# Designing a minibinder for an anti-sigma factor antagonist

The target is an anti-sigma factor antagonist from Coriobacteriales.

Target sequence: MELAITTHPSAERYLIVVEGEIDISNADKLRNAIDLALEQPTERVELDFSQVPYIDSTGIGVLVGAARRASERERALSITGAQPNVLRVAQLLGVDKDISISAA

Starting binder sequence: SRLRAYEQMFEELIALLIYAYDQGAGPEPIGMVLDHLEEIAKKVKPSDYFRRNPEARRRVEEFAEREEDEEIREMLRELLR

In silico complex, binder last:
């Protein structure tokens, strides 16, 4: 159940590449990575979910919380490469209305 | 600490529950959130959280009062104990 997170900061974008299933055992690792990115001056934080086949509601809770913190700082948080399960869970919970999520 | 991590997850899941209700989510996604809240509630003190967050408690009480699905309503009530 190990989640792999790799970061690629740049002037335009702080890229976070996530690999693995997101659940209660590792959702805090994702939260910490996003919070570190939000401490940087970069205007945009992008989560590459192309290697994330599954997310549960604990992971979605992390994303909603992170999006709120980003918005308070006038920063953009987006998700790219969303696979069908991730997109479905986000849509069922309505979070795609407040988080920019694009499909793979 | 592990307890702190669970407390953060509980807080995030309560926020997600409120968010999902505000978005008009149906019983399936609401039940998904409540399943995880039930699991985490075994590792934290929900009463401590709700004591510190009376607005969140009020929102969840309102959801329980208005919820038509019997199983989901009972899960919400259990969370508030």
């Amino acid at each position: 159940m190990e989640l792999a997170i790799t970061t690629h900061p740049s002037a335009e974008r702080y890229l976070i590449v996530v690999e693995g299933e997101i659940d209660i055992s590792n959702a805090d690792k994702l939260r910490n990575a996003i919070d570190l990115a939000l401490e940087q001056p970069t205007e945009r934080v992008e989560l590459d979910f192309s290697q994330v086949p599954y997310i549960d509601s604990t992971g979605i809770g992390v994303l909603v919380g992170a999006a709120r913190r980003a918005s308070e700082r006038e920063r953009a948080l987006s998700i790219t490469g969303a696979q069908p399960n991730v997109l479905r869970v986000a849509q069922l919970l309505g979070v795609d209305k407040d988080i920019s999520i694009s499909a793979a | 600490s592990r307890l702190r991590a669970y407390e953060q997850m509980f807080e995030e899941l309560i926020a997600l529950l409120i968010y999902a209700y505000d978005q008009g989510a149906g019983p399936e996604p609401i039940g998904m959130v409540l399943d995880h809240l039930e699991e985490i509630a075994k590792k934290v003190k929900p009463s401590d959280y709700f004591r510190r967050n009376p607005e969140a408690r009020r929102r969840v009480e309102e959801f329980a009062e208005r919820e038509e699905d019997e199983e989901i309503r009972e899960m919400l009530r259990e969370l508030l104990r």

All the structures and binding outcomes described here are computed predictions, not measurements.

## Trial 1: L16→F

Binder L16, in the first helix, sits against target S57, I60, G61 and L93. Changing it to phenylalanine is predicted to be very harmful compared with the starting design, our first running best. No reliable binding arrangement emerges. Leucine probably fits closely over the target's small G61, leaving too little room for a rigid ring.

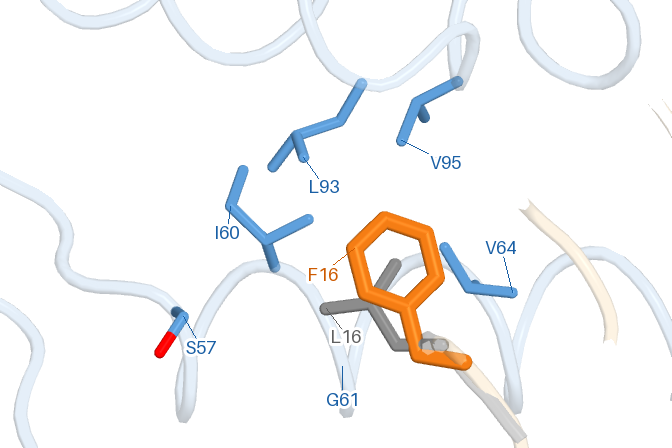
L16→F, with the old side chain in gray, the new one in orange, and target residues including S57, I60, G61 and L93 in blue. In every panel, a dashed line is a polar contact in that particular model; the discussion ignores those that don't recur across predictions.

## Trial 2: L16→G/A20→Q

Here the same leucine loses its side chain, while binder A20, which grazes target L93, becomes glutamine. The pair is expected to hurt badly, and the binder cannot be placed with confidence. Glycine removes hydrophobic contact and tends to loosen helices, while glutamine brings a polar group toward a greasy surface. Either could be responsible.

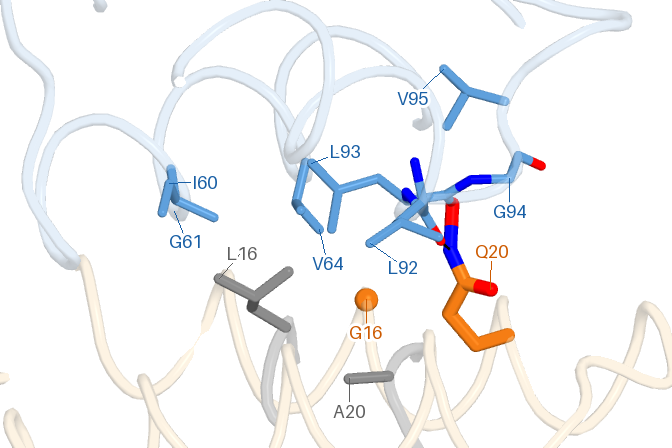
L16→G/A20→Q beside target I60, G61, V64 and L93.

## Trial 3: Q8→K/L13→A

Binder Q8 rests against target R31, and binder L13 against target S57 and T58. Mutating both is predicted to be harmful. K8 still meets R31, but A13 makes no lasting contact. The cost may come from lost packing, from placing two positive charges together, or from both.

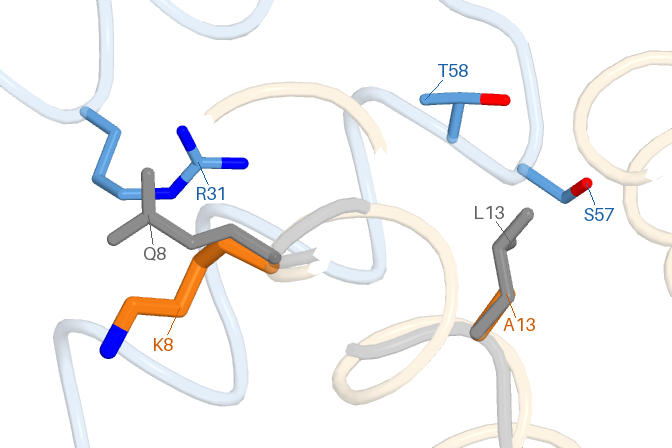
Q8→K/L13→A with target R31, S57 and T58.

## Trial 4: Q23→A/E28→K

Binder Q23 touches target G94, and E28, in the binder's second helix, forms a salt bridge with target R88. These mutations are predicted to be harmless but bring no gain, so they are not kept. A23 only skims the target and K28 has no steady partner, suggesting that this salt bridge is dispensable.

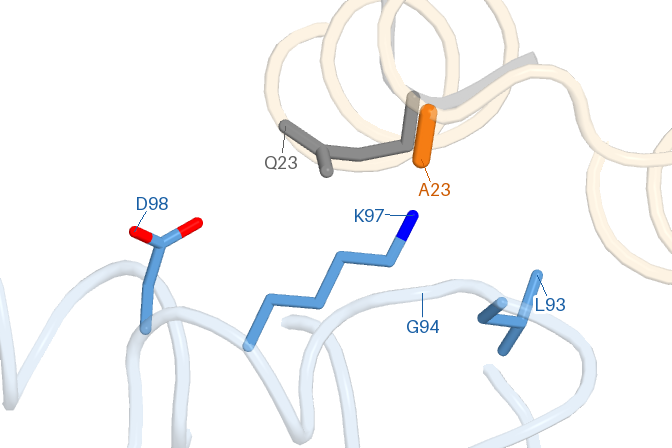
Q23→A near target L93, G94, K97 and D98.

## Trial 5: Q23→H

Binder Q23, beside the target's loop residue G94, now changes alone. Histidine is expected neither to help nor to hurt, and the starting design remains the running best. H23 makes a hydrogen bond to target D98, which may do little more than replace bonds to water.

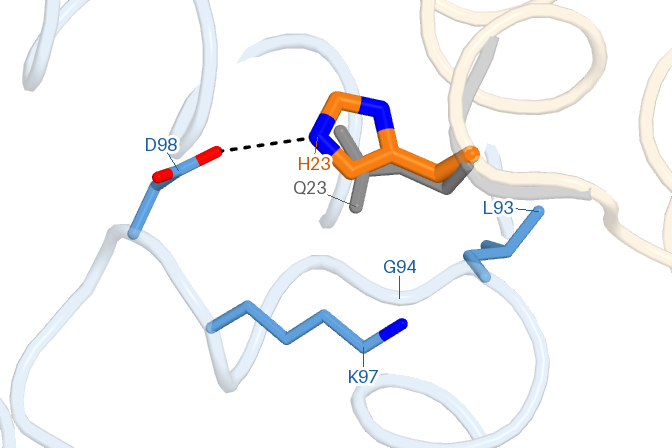
Q23→H with target L93, G94, K97 and D98.

## Trial 6: V33→K/E39→D

In the binder's second helix, V33 lightly brushes target S57 and L93, and E39 just reaches target I24. This combination is predicted to be very harmful. K33 grazes S57, and D39 has no stable contact. Binder P29 also leaves target L92 and L93, and binder E28 loses its salt bridge. A long, charged lysine may displace the helix, though its effect is not isolated.

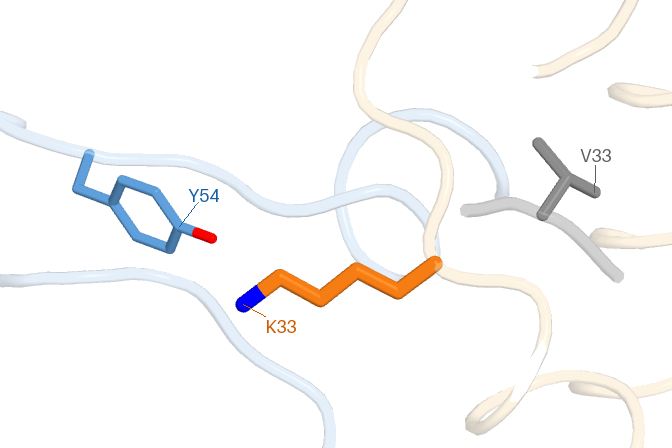
V33→K near target Y54, with the old binder superimposed on the new pose.

## Trial 7: Q8→Y/P29→T

Binder Q8 lies along target R31, while binder P29 nestles against target L92 and L93. Replacing them is expected to hurt severely. The prediction yields no trustworthy complex, so contacts cannot explain the result. Threonine may suit the two leucines poorly, or tyrosine may crowd the arginine.

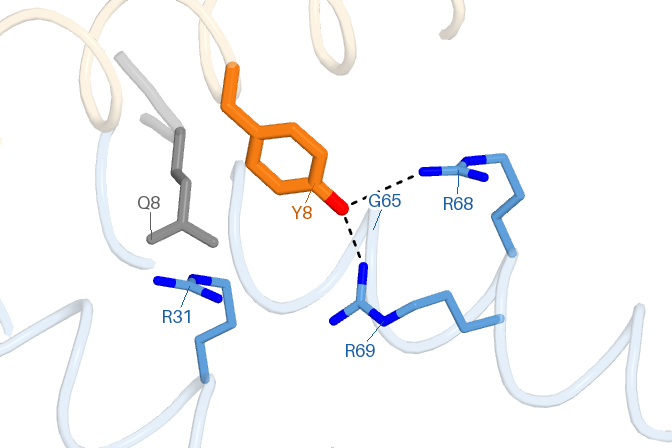
Q8→Y with target R31, G65, R68 and R69.

## Trial 8: Q23→H/H36→Q

Binder Q23 contacts target G94. Binder H36 hydrogen-bonds to target D56 and S57 and presses against D56 and T58. Together the mutations are predicted to be helpful, and both enter the running best.

Q36 hydrogen-bonds to D56 and T58, while H23 only brushes target D98. Elsewhere, binder A5 reaches target D28, binder Q8 hydrogen-bonds to target R31, and binder E12 meets target G61. Since Q23→H alone made no difference, H36→Q probably drives the gain. A flexible amide may match this polar patch better than a ring does.

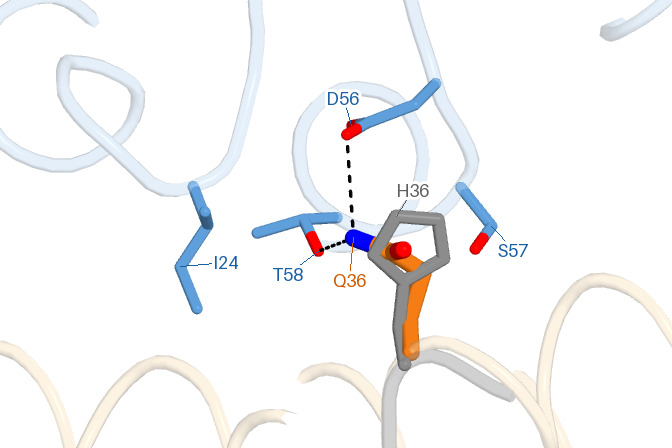
H36→Q among target I24, D56, S57 and T58.

## Trial 9: A5→Q/P29→F

In the new running best, binder A5 touches target D28, and binder P29 lies against target L92 and L93. Enlarging both is predicted to be highly harmful. No convincing bound structure results. Phenylalanine normally suits leucine neighbors, so the trouble may be bulk, at either position.

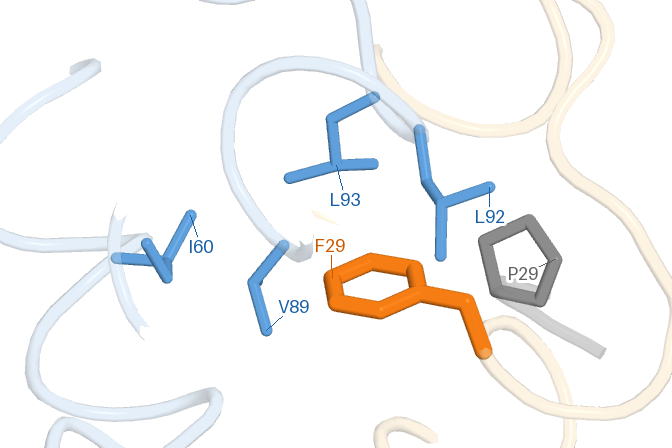
P29→F beside target I60, V89, L92 and L93.

## Trial 10: E12→D/Q36→F

Binder E12 forms a salt bridge with target R31 and lies across target G61 and V62. Binder Q36 hydrogen-bonds to target D56 and T58. This pair of mutations is expected to hurt.

D12 keeps the bridge and adds one to target R69. F36 touches target I24, D56, S57 and T58 without hydrogen bonding, and binder Y6 and M9 lose some packing. Covering polar groups with a nonpolar ring may be costly, as may shortening the acid. An extra salt bridge does not guarantee a better design.

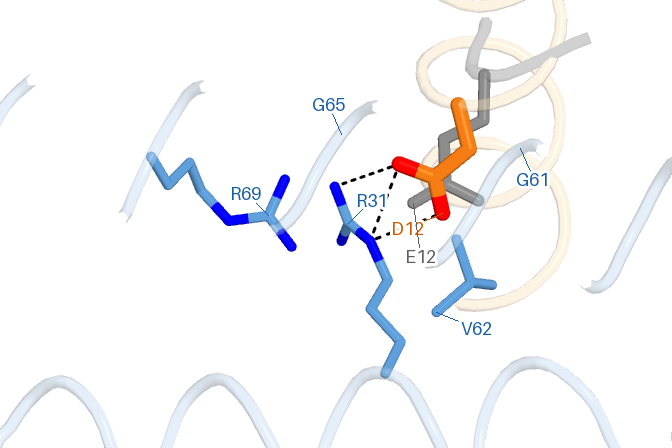
E12→D with target R31, G61, V62 and R69.

## Trial 11: Q8→M

Binder Q8 both leans on target R31 and hydrogen-bonds to it. Methionine here is predicted to be harmful. M8 stays against the arginine without the hydrogen bond, and binder E12 slips off target G61 and V62 while gaining a salt bridge to target R69. Glutamine's polar tip probably makes a better neighbor for R31.

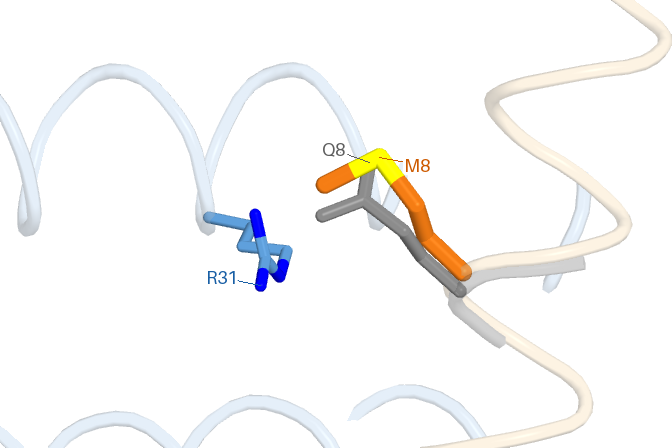
Q8→M next to target R31.

## Trial 12: E12→H/Y19→I

Binder E12 pairs with target R31. Binder Y19 contacts target G94, V95 and D98, hydrogen-bonding to D98 and the G94 backbone. The double mutation is expected to hurt greatly, leaving the binder's placement uncertain. Losing the negative charge opposite R31 is a plausible cause, although isoleucine, branched close to the backbone, may also fit poorly.

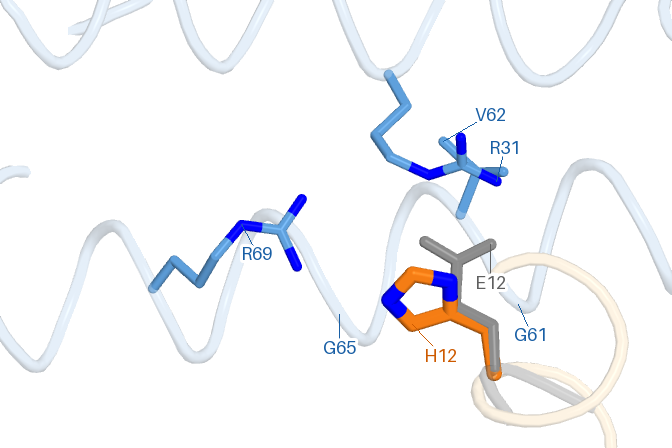
E12→H near target R31, G61, V62 and R69, with the variant superimposed on the earlier design's pose.

## Trial 13: M9→L/Y19→E

Binder M9 spreads over target I24, A27, D28 and T58, while binder Y19 lies against target G94, V95 and D98. These replacements are predicted to be harmful. L9 retains only A27 and T58, and E19 puts a negative charge near D98. Reduced reach and charge repulsion could both contribute.

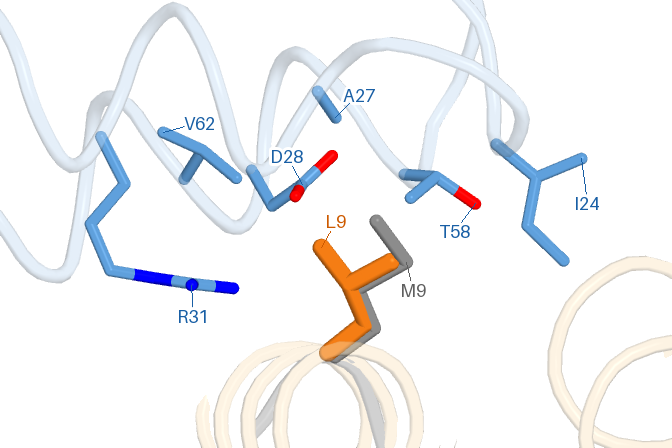
M9→L among target I24, A27, D28 and T58.

## Trial 14: Y19→L

Binder Y19, with its hydrogen bonds to target G94 and D98, is now mutated alone. Leucine is expected to help, and it joins Q23→H/H36→Q in the running best.

L19 settles against target V64, V95 and D98. Binder A20 now meets target L93, and binder H23 meets target G94 and K97, although binder A5, Q8 and M9 give up some interactions. Tyrosine's hydrogen bonds are evidently dispensable in the model. A smaller hydrophobic side chain probably suits the valines and lets this end of the helix sit closer.

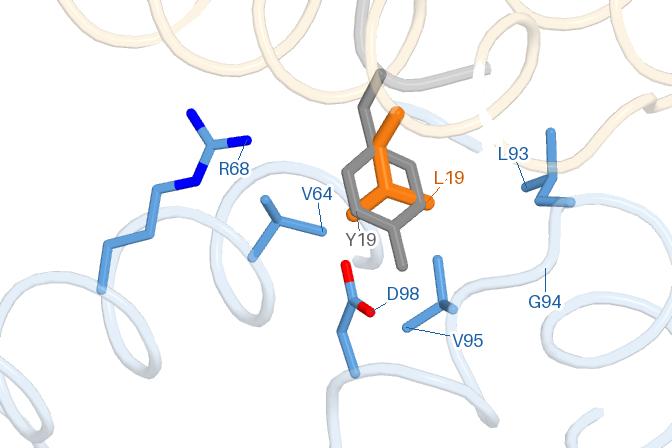
Y19→L with target V64, G94, V95 and D98.

## Trial 15: E12→Q/L16→F

Binder E12 bridges to target R31, and binder L16 fits against target S57, I60, G61 and L93. Changing the two is predicted to be very harmful, and no dependable complex is found. Because L16→F was already damaging alone, this trial says little about neutralizing E12.

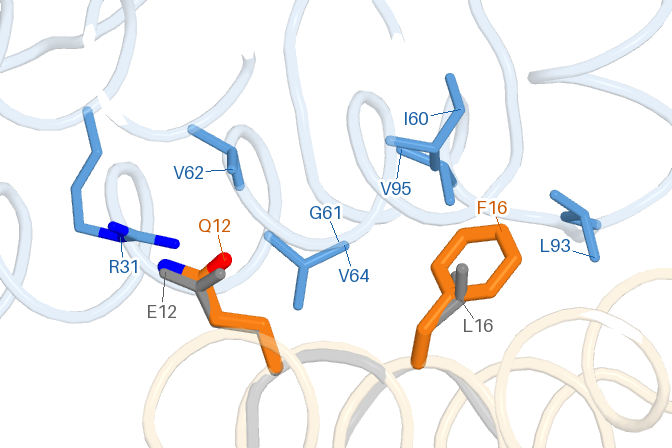
E12→Q/L16→F near target R31, I60, G61 and L93, with the variant overlaid on the earlier design's pose.

## Trial 16: A15→G/L19→H

Binder A15 makes glancing contact with target V64 and R68, and binder L19 rests on target V64, V95 and D98. These mutations are expected to hurt a great deal.

G15 has no steady contact. H19 restores tyrosine's hydrogen bonds to target G94 and D98, but binder A20 and H23 lose the packing they gained with leucine. Polar bonds may be a poor substitute for hydrophobic fit here, and glycine may also weaken the helix.

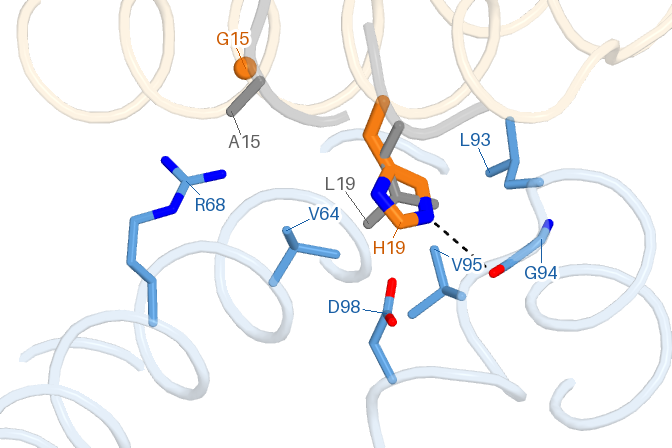
A15→G/L19→H beside target V64, R68, G94, V95 and D98.

## Trial 17: E12→Y

Binder E12, which lies over target G61 and V62 and pairs with target R31, is the only residue changed. Tyrosine is predicted to be severely harmful. The binder no longer docks in a reliable way. This isolates position 12 as sensitive, probably to lost charge, added bulk or both.

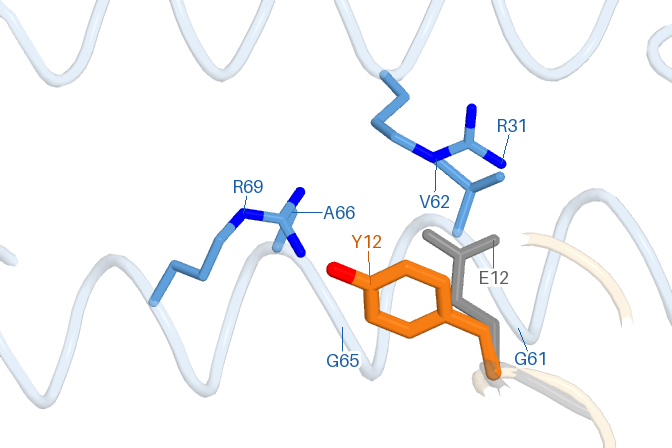
E12→Y near target R31, G61, V62 and R69, with the variant placed on the earlier design's pose.

## Trial 18: R2→N

Near the binder's N terminus, R2 forms a salt bridge with target D28. Asparagine is predicted to be harmless, though no improvement, so the running best keeps arginine. N2 finds no lasting partner, and binder Y6 loses touch with target I24. These peripheral contacts seem to contribute little.

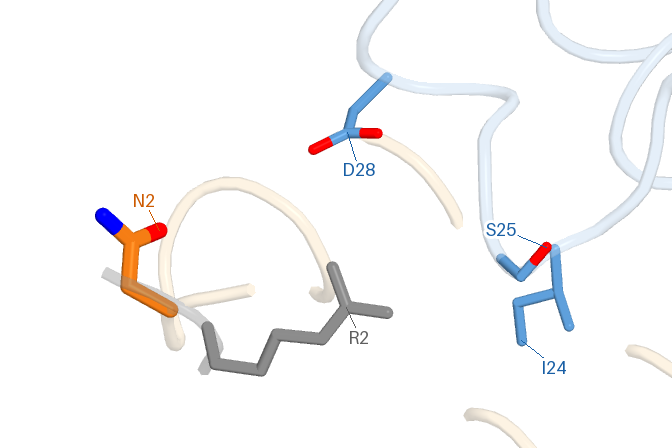
R2→N with target I24, S25 and D28.

## Trial 19: A20→L/H23→R

Binder A20 sits against target L93. Binder H23 touches target G94, K97 and D98 and hydrogen-bonds to D98. The larger pair is expected to hurt.

L20 still meets L93, and R23 forms a salt bridge with D98 and a hydrogen bond to the G94 backbone. Some contacts return earlier in the helix, but binder L16 loses target S57, I60 and G61. The added bulk may lever the middle of the helix away from the target.

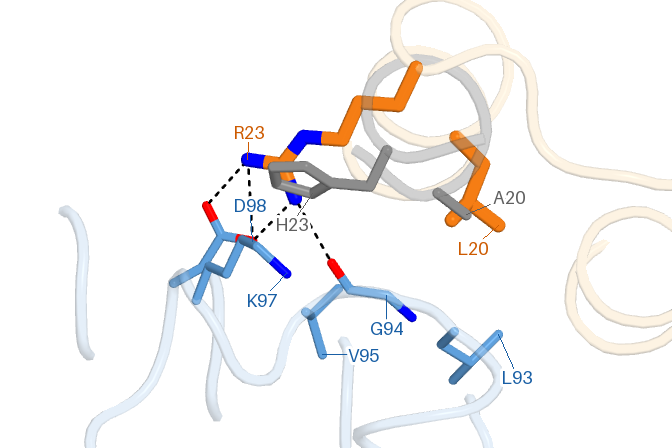
A20→L/H23→R with target L93, G94, K97 and D98.

## What this target wants from a binder

The best design overall comes from trial 14 and carries Y19→L/Q23→H/H36→Q. Together these mutations are predicted to be very helpful relative to the start, and the interface is modelled with confidence.

Final binder sequence: SRLRAYEQMFEELIALLILAYDHGAGPEPIGMVLDQLEEIAKKVKPSDYFRRNPEARRRVEEFAEREEDEEIREMLRELLR

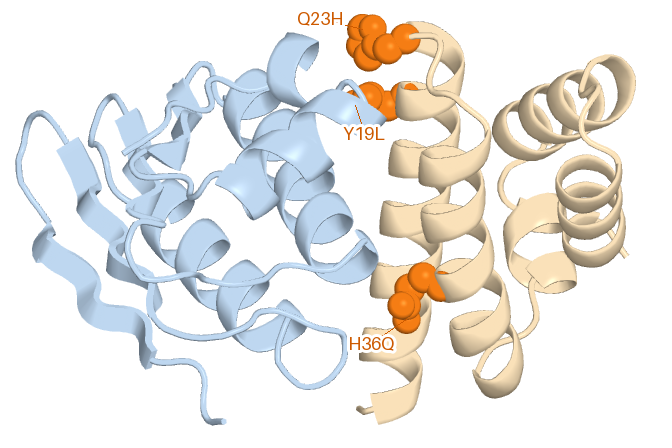
The final complex, with the target in pale blue, the binder in pale orange, and the side chains from Y19→L/Q23→H/H36→Q as orange spheres.

The predictions favor a first helix that lays medium-sized hydrophobic side chains against the target: binder L16 over target I60, G61 and L93, and binder L19 against target V64 and V95. Opposite target R31, they favor glutamate at binder position 12 and glutamine at 8. Single mutations support each of these choices.

On the binder's second helix, they favor a flexible hydrogen-bonding residue, Q36, near target T58. Paired mutations give less direct support for keeping the binder's nonpolar M9, L13 and V33, its small A20, and its compact P29 against target L92 and L93.

Binder position 23 is fairly tolerant, and the salt bridges from binder R2 and E28 appear optional. The predictions argue against aromatic rings at binder positions 12 and 16 and, more tentatively, against glycine in the first helix or a charged or polar residue at 19. Throughout, they tend to favor preserving close packing along the first helix over adding polar bonds at its expense.